# Mutating an antibody Fv against LSM6A

The target is the Sm-like protein LSM6A from seed plants: MSGVEEKVSGTTKTPADFLKSIRGRPVVVKLNSGVDYRGTLTCLDGYMNIAMEQTEEYVNGQLKNKYGDAFIRGNNVLYISTVNMTVADGA

The starting Fv, with each chain numbered sequentially, is: VH: EVQLVESGGALVQPGRSLRLSCAASGFTFSNSRMHWVRQAPGKGLEWVSGINQDGGGTGYADSVKGRFTISRDNAKNSLYLQVNSLRAEDTALYYCVKEPGIYGRGPHGGIVEEYWGQGTLVTVSS VL: DIVMTQFPLSLPVTPGEPASISCRSSQSLQYSSSISLLDWYLQKPGQSPQLLIYLASNRVSGVPDRFSGSGSGTDFTLKISRVEAEDVGVYYCMQFSKHYTFGQGTRLEIK

All structures and effects on binding described here are computed rather than measured, so they may be mistaken.

## Light CDR1 and heavy CDR3

The first design combines heavy Y103V with light Y31L. Heavy Tyr103 pairs its backbone with target Phe71, rests against that residue and hydrogen-bonds to target Arg73. Light Tyr31 lies against target Cys43, Asp45, Asn49 and Phe71, hydrogen-bonding to the backbone of Cys43 and Asn49. The pair comes out far behind the start in the prediction. No reliable bound arrangement emerges, and the loss of either ring could be responsible.

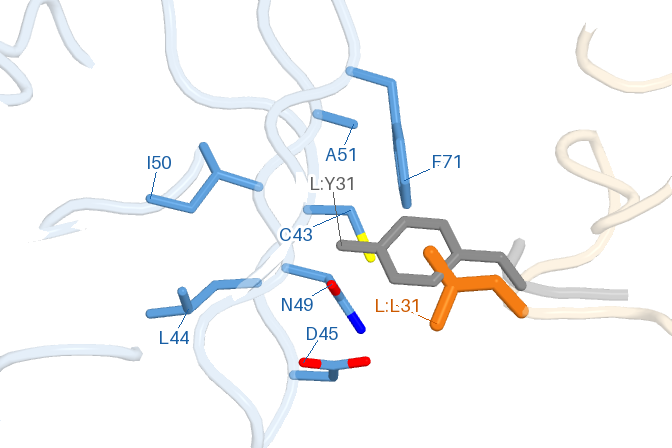
Light Y31L is overlaid on the earlier pose, with the old side chain gray, the new one orange and target residues, including Cys43, Asn49 and Phe71, blue. Throughout, dashed lines are the polar contacts of just the one model drawn; some don't hold up in repeat predictions, and the text doesn't count them.

Heavy Y103M alone replaces the tyrosine beside target Phe71 and Arg73. It is predicted to weaken binding greatly, and the Fv cannot be placed with confidence. Methionine is hydrophobic, but a flexible chain is probably a poor substitute for a flat ring with a polar tip.

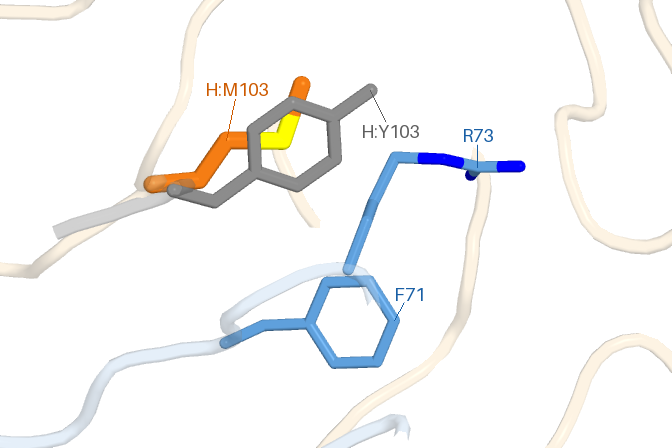
Heavy Y103M is shown with target Phe71 and Arg73.

Next, heavy G104S adds a side chain where glycine only grazes target Tyr67, Asp69 and Ala70, while light Y31A removes the ring beside target Cys43 and Asn49. This design comes out behind in the prediction, leaving the start as the running best. Its placement is uncertain. Alanine would probably leave the tyrosine's patch uncovered, though the serine may contribute too.

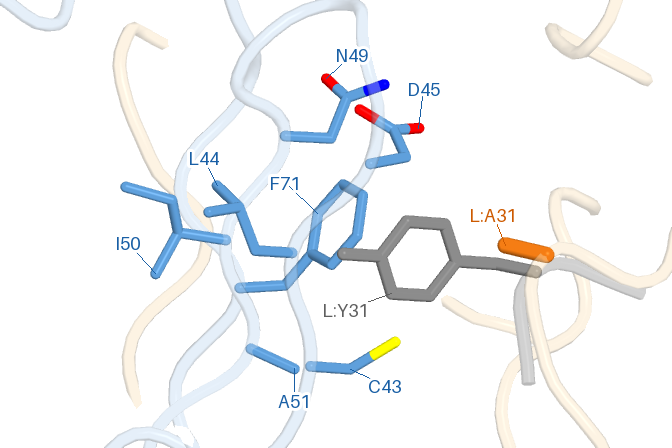
Light Y31A is overlaid on the earlier pose near target Cys43, Asp45, Asn49 and Phe71.

Light Y31F removes only the hydroxyl, the group that bonds to the backbone of target Cys43 and Asn49. The mutation is predicted to strengthen binding greatly, and this design becomes the running best. Light Phe31 keeps the tyrosine's packing partners and adds target Leu44 and Ile50. Nearby, light Ser32 now meets target Cys43, and light Phe96 meets target Phe71. Without the hydroxyl, the ring seems to settle more snugly into a partly hydrophobic patch, more than repaying the lost hydrogen bonds.

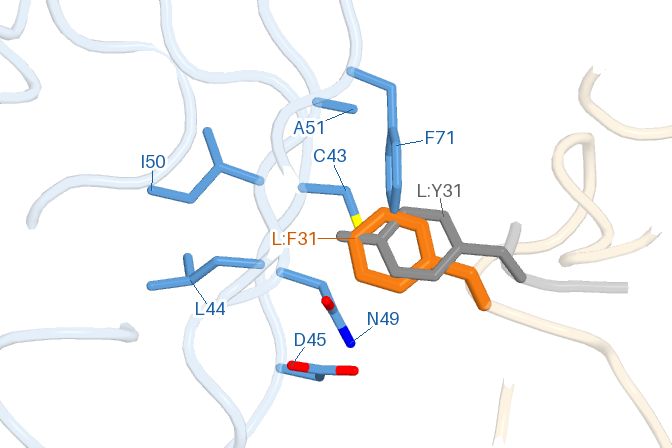
Light Y31F is shown among target Cys43, Leu44, Asp45, Asn49, Ile50 and Phe71.

On that background, heavy I102V trims one carbon from a side chain touching target Tyr37, Tyr67, Ala70 and Ile72. In the prediction it falls far behind. Valine still reaches the tyrosines but loses Ala70 and Ile72, which suggests that, in this setting, isoleucine's extra length fills useful hydrophobic space.

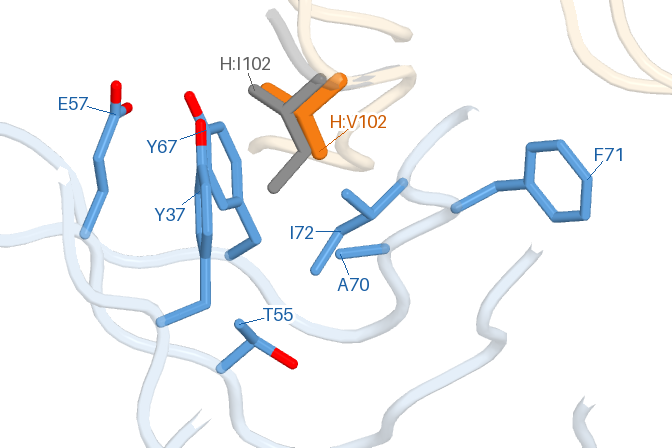
Heavy I102V is shown with target Tyr37, Tyr67, Ala70 and Ile72.

Heavy Y103T puts a small, branched, polar residue in place of the ring, which in the running best leans on target Phe71 and Arg73. Binding is predicted to weaken sharply. The Fv shifts on the target, and threonine makes no lasting contact, not even the backbone pairing with Phe71. The tyrosine side chain may therefore help hold its own main chain against the target strand.

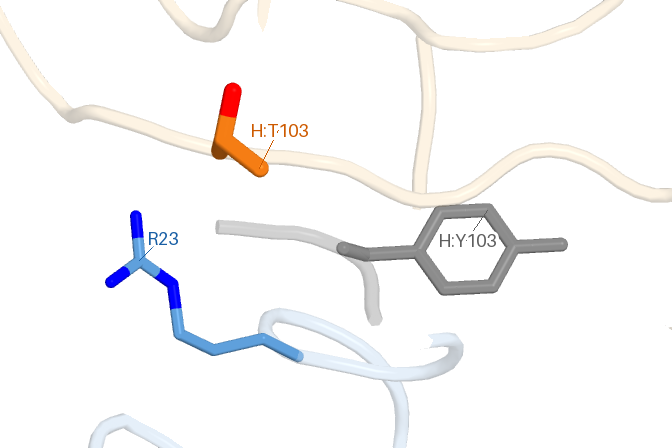
Heavy Y103T is shown with target Arg23, the old binder overlaid on the new pose.

## Around target Phe71 and Arg73

Light F96L changes a CDR3 residue that contacts target Phe71 and Arg73 and hydrogen-bonds to Arg73 through its backbone. The design comes out behind the running best in the prediction. Leucine keeps the hydrogen bond but loses the packing, and a new contact between light Phe31 and target Ala51 apparently does not compensate. Leucine's forked side chain may simply lack the reach.

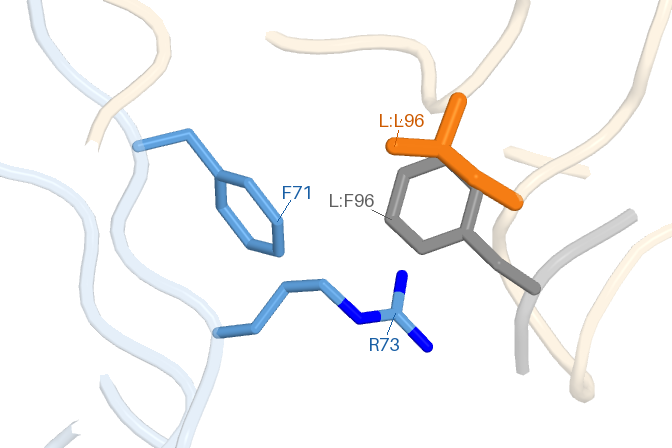
Light F96L is shown beside target Phe71 and Arg73.

Heavy Y103F keeps the ring that lies against target Phe71 and Arg73 and removes its hydroxyl. This is predicted to weaken binding severely, and no convincing complex forms. The hydroxyl appears to matter, but the contacts do not fully explain why: the hydrogen bond to Arg73 seen at the start is not a steady feature of the running best.

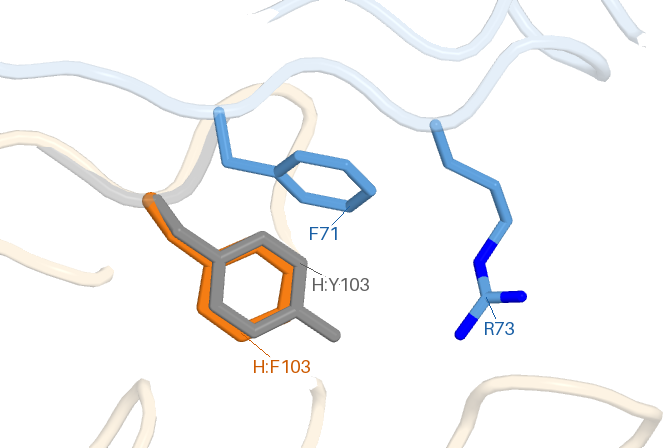
Heavy Y103F appears with target Phe71 and Arg73.

## Heavy CDR3 and the neighboring light loops

Heavy G104L and heavy E114D come together. Gly104 only brushes target Tyr67, Asp69 and Ala70, and Glu114 has no consistent partner on the target. The design comes out ahead in the prediction, so both mutations join light Y31F in the running best.

Heavy Leu104 now lies against target Tyr37 and Tyr67, while heavy Ile102 gives up target Tyr67 and Ala70. Heavy Gln53 and Glu99 gain hydrogen bonds to target Asn75, and heavy Asp114 makes no steady contact. Covering the aromatic rings with leucine is the likelier source of the gain, but an indirect effect of the aspartate cannot be excluded.

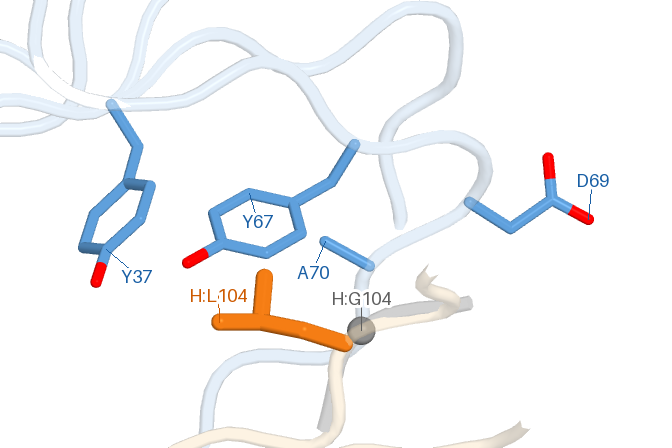
Heavy G104L is shown with target Tyr37, Tyr67, Asp69 and Ala70.

Light F31D and light S32N replace the ring covering the patch around target Leu44 and Ile50 and the serine touching target Cys43. Together they are predicted to weaken binding. Light Asp31 touches only target Asp45, a like charge, and light Asn32 finds no stable partner. Lost hydrophobic contact and charge repulsion are plausible causes, though the two mutations cannot be separated.

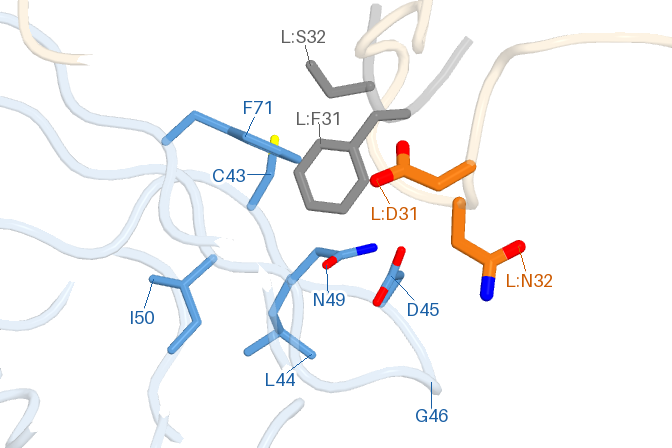
Light F31D and S32N are shown near target Cys43, Leu44, Asp45 and Ile50.

Heavy I102V returns, now with light F96D. In the running best, heavy Ile102 touches target Tyr37 and Ile72, and light Phe96 rests only on target Arg73. Predicted binding is about unchanged, and neither mutation is kept. This time valine retains the isoleucine's partners, while the aspartate forms a salt bridge and a backbone hydrogen bond with Arg73. The salt bridge may offset a cost of valine, or heavy Leu104 may have made the longer isoleucine less necessary.

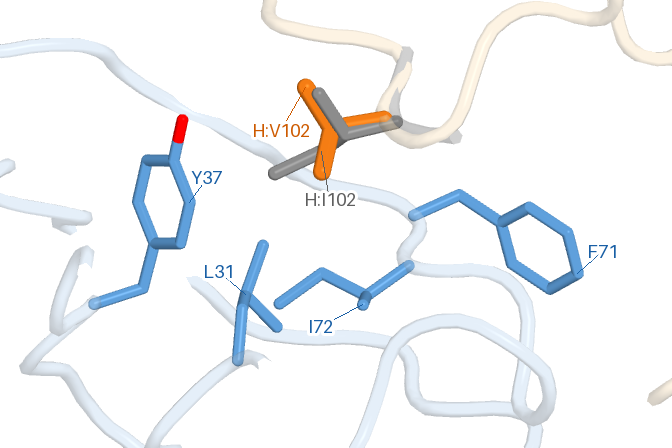
Heavy I102V is shown with target Leu31, Tyr37, Phe71 and Ile72.

Heavy Y103R introduces a positive charge where the tyrosine meets target Phe71 and Arg73. It lands far behind in the prediction. The backbone pairing with Phe71 survives, but the side-chain packing goes, as does that of heavy Glu99 against Arg73 and heavy Asn31 against target Ser33. A flexible cation probably sits poorly next to the target's own arginine.

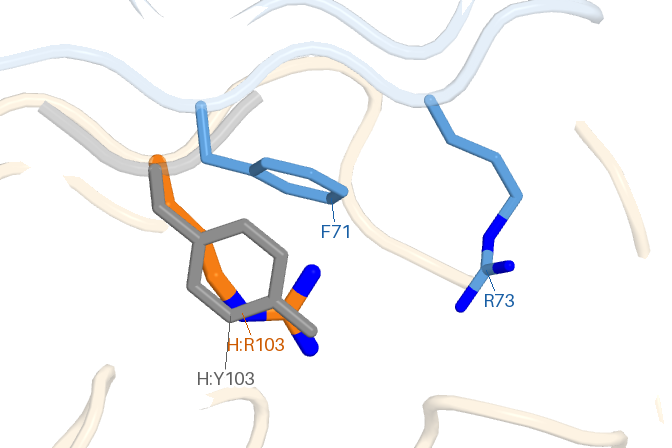
Heavy Y103R is drawn beside target Phe71 and Arg73.

With heavy Y103I, a branched aliphatic residue replaces the same ring at target Phe71 and Arg73. A large weakening of binding is predicted, with no dependable docking. As with methionine, hydrophobic character alone seems insufficient here.

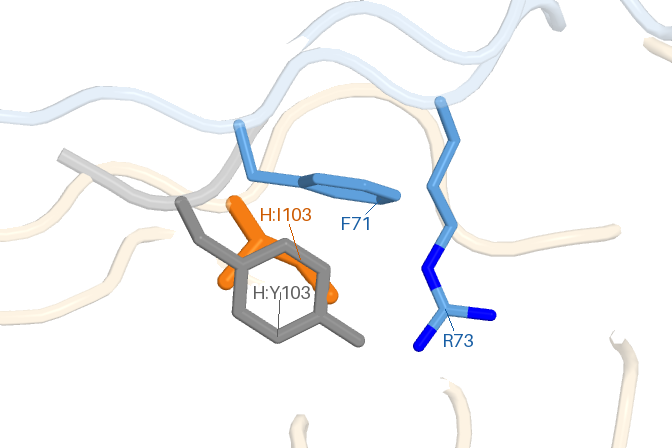
Heavy Y103I is shown alongside target Phe71 and Arg73.

## Heavy CDR1

Heavy N31H alters the residue resting against Ser33, in a loop of the target. The design comes out level in the prediction and is not carried forward. Histidine makes the same contact, so the larger side chain seems to be accommodated without adding anything.

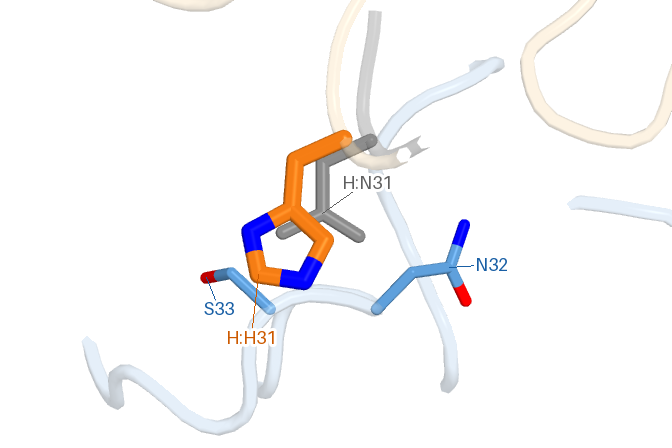
Heavy N31H is shown with target Asn32 and Ser33.

## Side chains facing the target's strands

Light F31Y restores the hydroxyl on the ring beside target Leu44 and Ile50, and light L55F enlarges a CDR2 residue touching target Phe71. The combination is predicted to weaken binding. Light Tyr31 regains its hydrogen bonds to the target backbone but loses Leu44 and Ile50. Light Phe55 still meets Phe71, while light Leu37 no longer does. The earlier preference for phenylalanine at light 31 could account for the result, so the effect of L55F remains unclear.

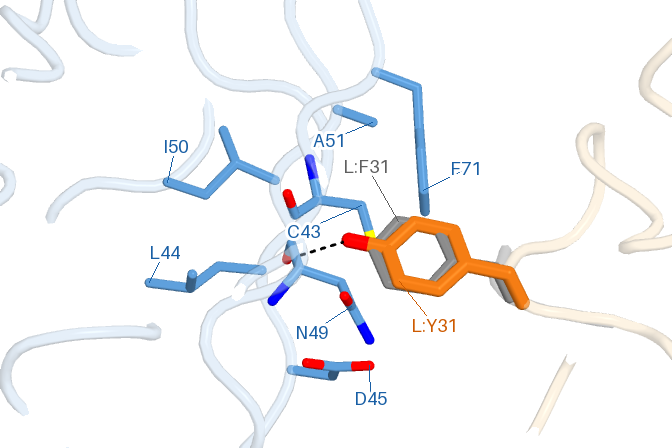
Light F31Y is shown among target Cys43, Leu44, Asn49, Ile50 and Phe71.

Light F96M exchanges the ring lying against target Arg73 for an unbranched chain. Predicted binding hardly moves, and the running best stands. Methionine keeps the packing and makes a backbone hydrogen bond to Arg73. It can presumably extend along the arginine as leucine did not, although leucine was tried on an earlier background.

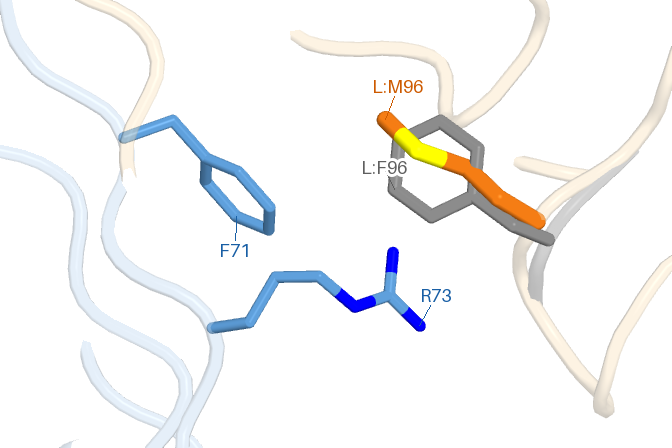
Light F96M appears beside target Phe71 and Arg73.

Light L55V shortens the leucine that contacts target Phe71. The prediction puts this design far behind, without a trustworthy bound position. Valine may be too short to help enclose Phe71, which both leucine and phenylalanine can reach.

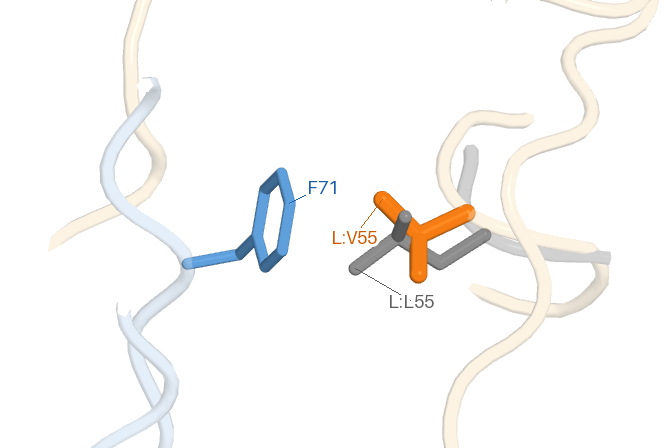
Light L55V is overlaid on the earlier pose next to target Phe71.

Heavy L104I moves the branch point of the side chain covering target Tyr37 and Tyr67. It is predicted to weaken binding greatly. Isoleucine still touches those tyrosines, but heavy Tyr103 loses its packing against target Phe71 while gaining a hydrogen bond to target Arg73, and heavy Gln53 loses a hydrogen bond to target Asn75. Branching close to the backbone may distort the loop enough to unseat the neighboring ring.

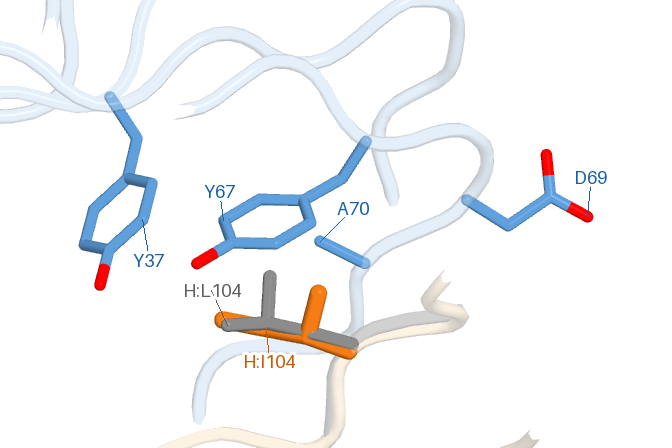
Heavy L104I is shown with target Tyr37, Tyr67, Asp69 and Ala70.

## What LSM6A asks of a binder

The best design overall carries light Y31F, heavy G104L and heavy E114D. It comes out far ahead of the start in the prediction, with a confidently modelled interface.

Its sequence is: VH: EVQLVESGGALVQPGRSLRLSCAASGFTFSNSRMHWVRQAPGKGLEWVSGINQDGGGTGYADSVKGRFTISRDNAKNSLYLQVNSLRAEDTALYYCVKEPGIYLRGPHGGIVEDYWGQGTLVTVSS VL: DIVMTQFPLSLPVTPGEPASISCRSSQSLQFSSSISLLDWYLQKPGQSPQLLIYLASNRVSGVPDRFSGSGSGTDFTLKISRVEAEDVGVYYCMQFSKHYTFGQGTRLEIK

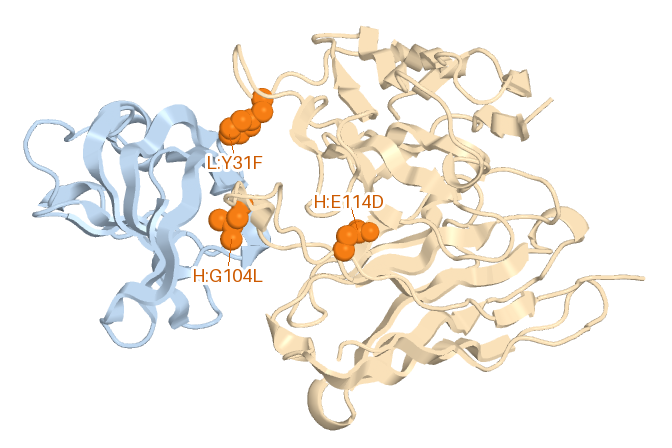
The final complex shows the target in pale blue, the binder in pale orange and the side chains that differ from the start as orange spheres.

The predictions favor a heavy CDR3 that pairs its backbone with the target from Gly68 to Arg73, through heavy Gly101, Tyr103 and Arg105. Salt bridges flank this stretch, from heavy Glu99 to target Arg73 and from heavy Arg105 to target Asp69, although neither was tested by mutation. Heavy 103 calls for tyrosine, since every replacement tried, even phenylalanine, falls far behind. Beside it, isoleucine at heavy 102 and leucine at heavy 104 are the best-supported choices for covering target Tyr37, Tyr67 and Ile72.

On the light chain, the predictions favor phenylalanine at 31 for the patch around target Leu44 and Ile50, and leucine at 55 against target Phe71. Light 96 appears to need a side chain that engages target Arg73: phenylalanine, methionine or possibly aspartate. Heavy 31 accepts either asparagine or histidine.

The changes to avoid are branching next to the backbone at heavy 104 or light 55, leucine at light 96, and a hydroxyl or, probably, a small or acidic residue at light 31. Similar residues are often not interchangeable on this surface: removing a tyrosine hydroxyl is predicted to strengthen binding greatly at light 31 and to weaken it greatly at heavy 103.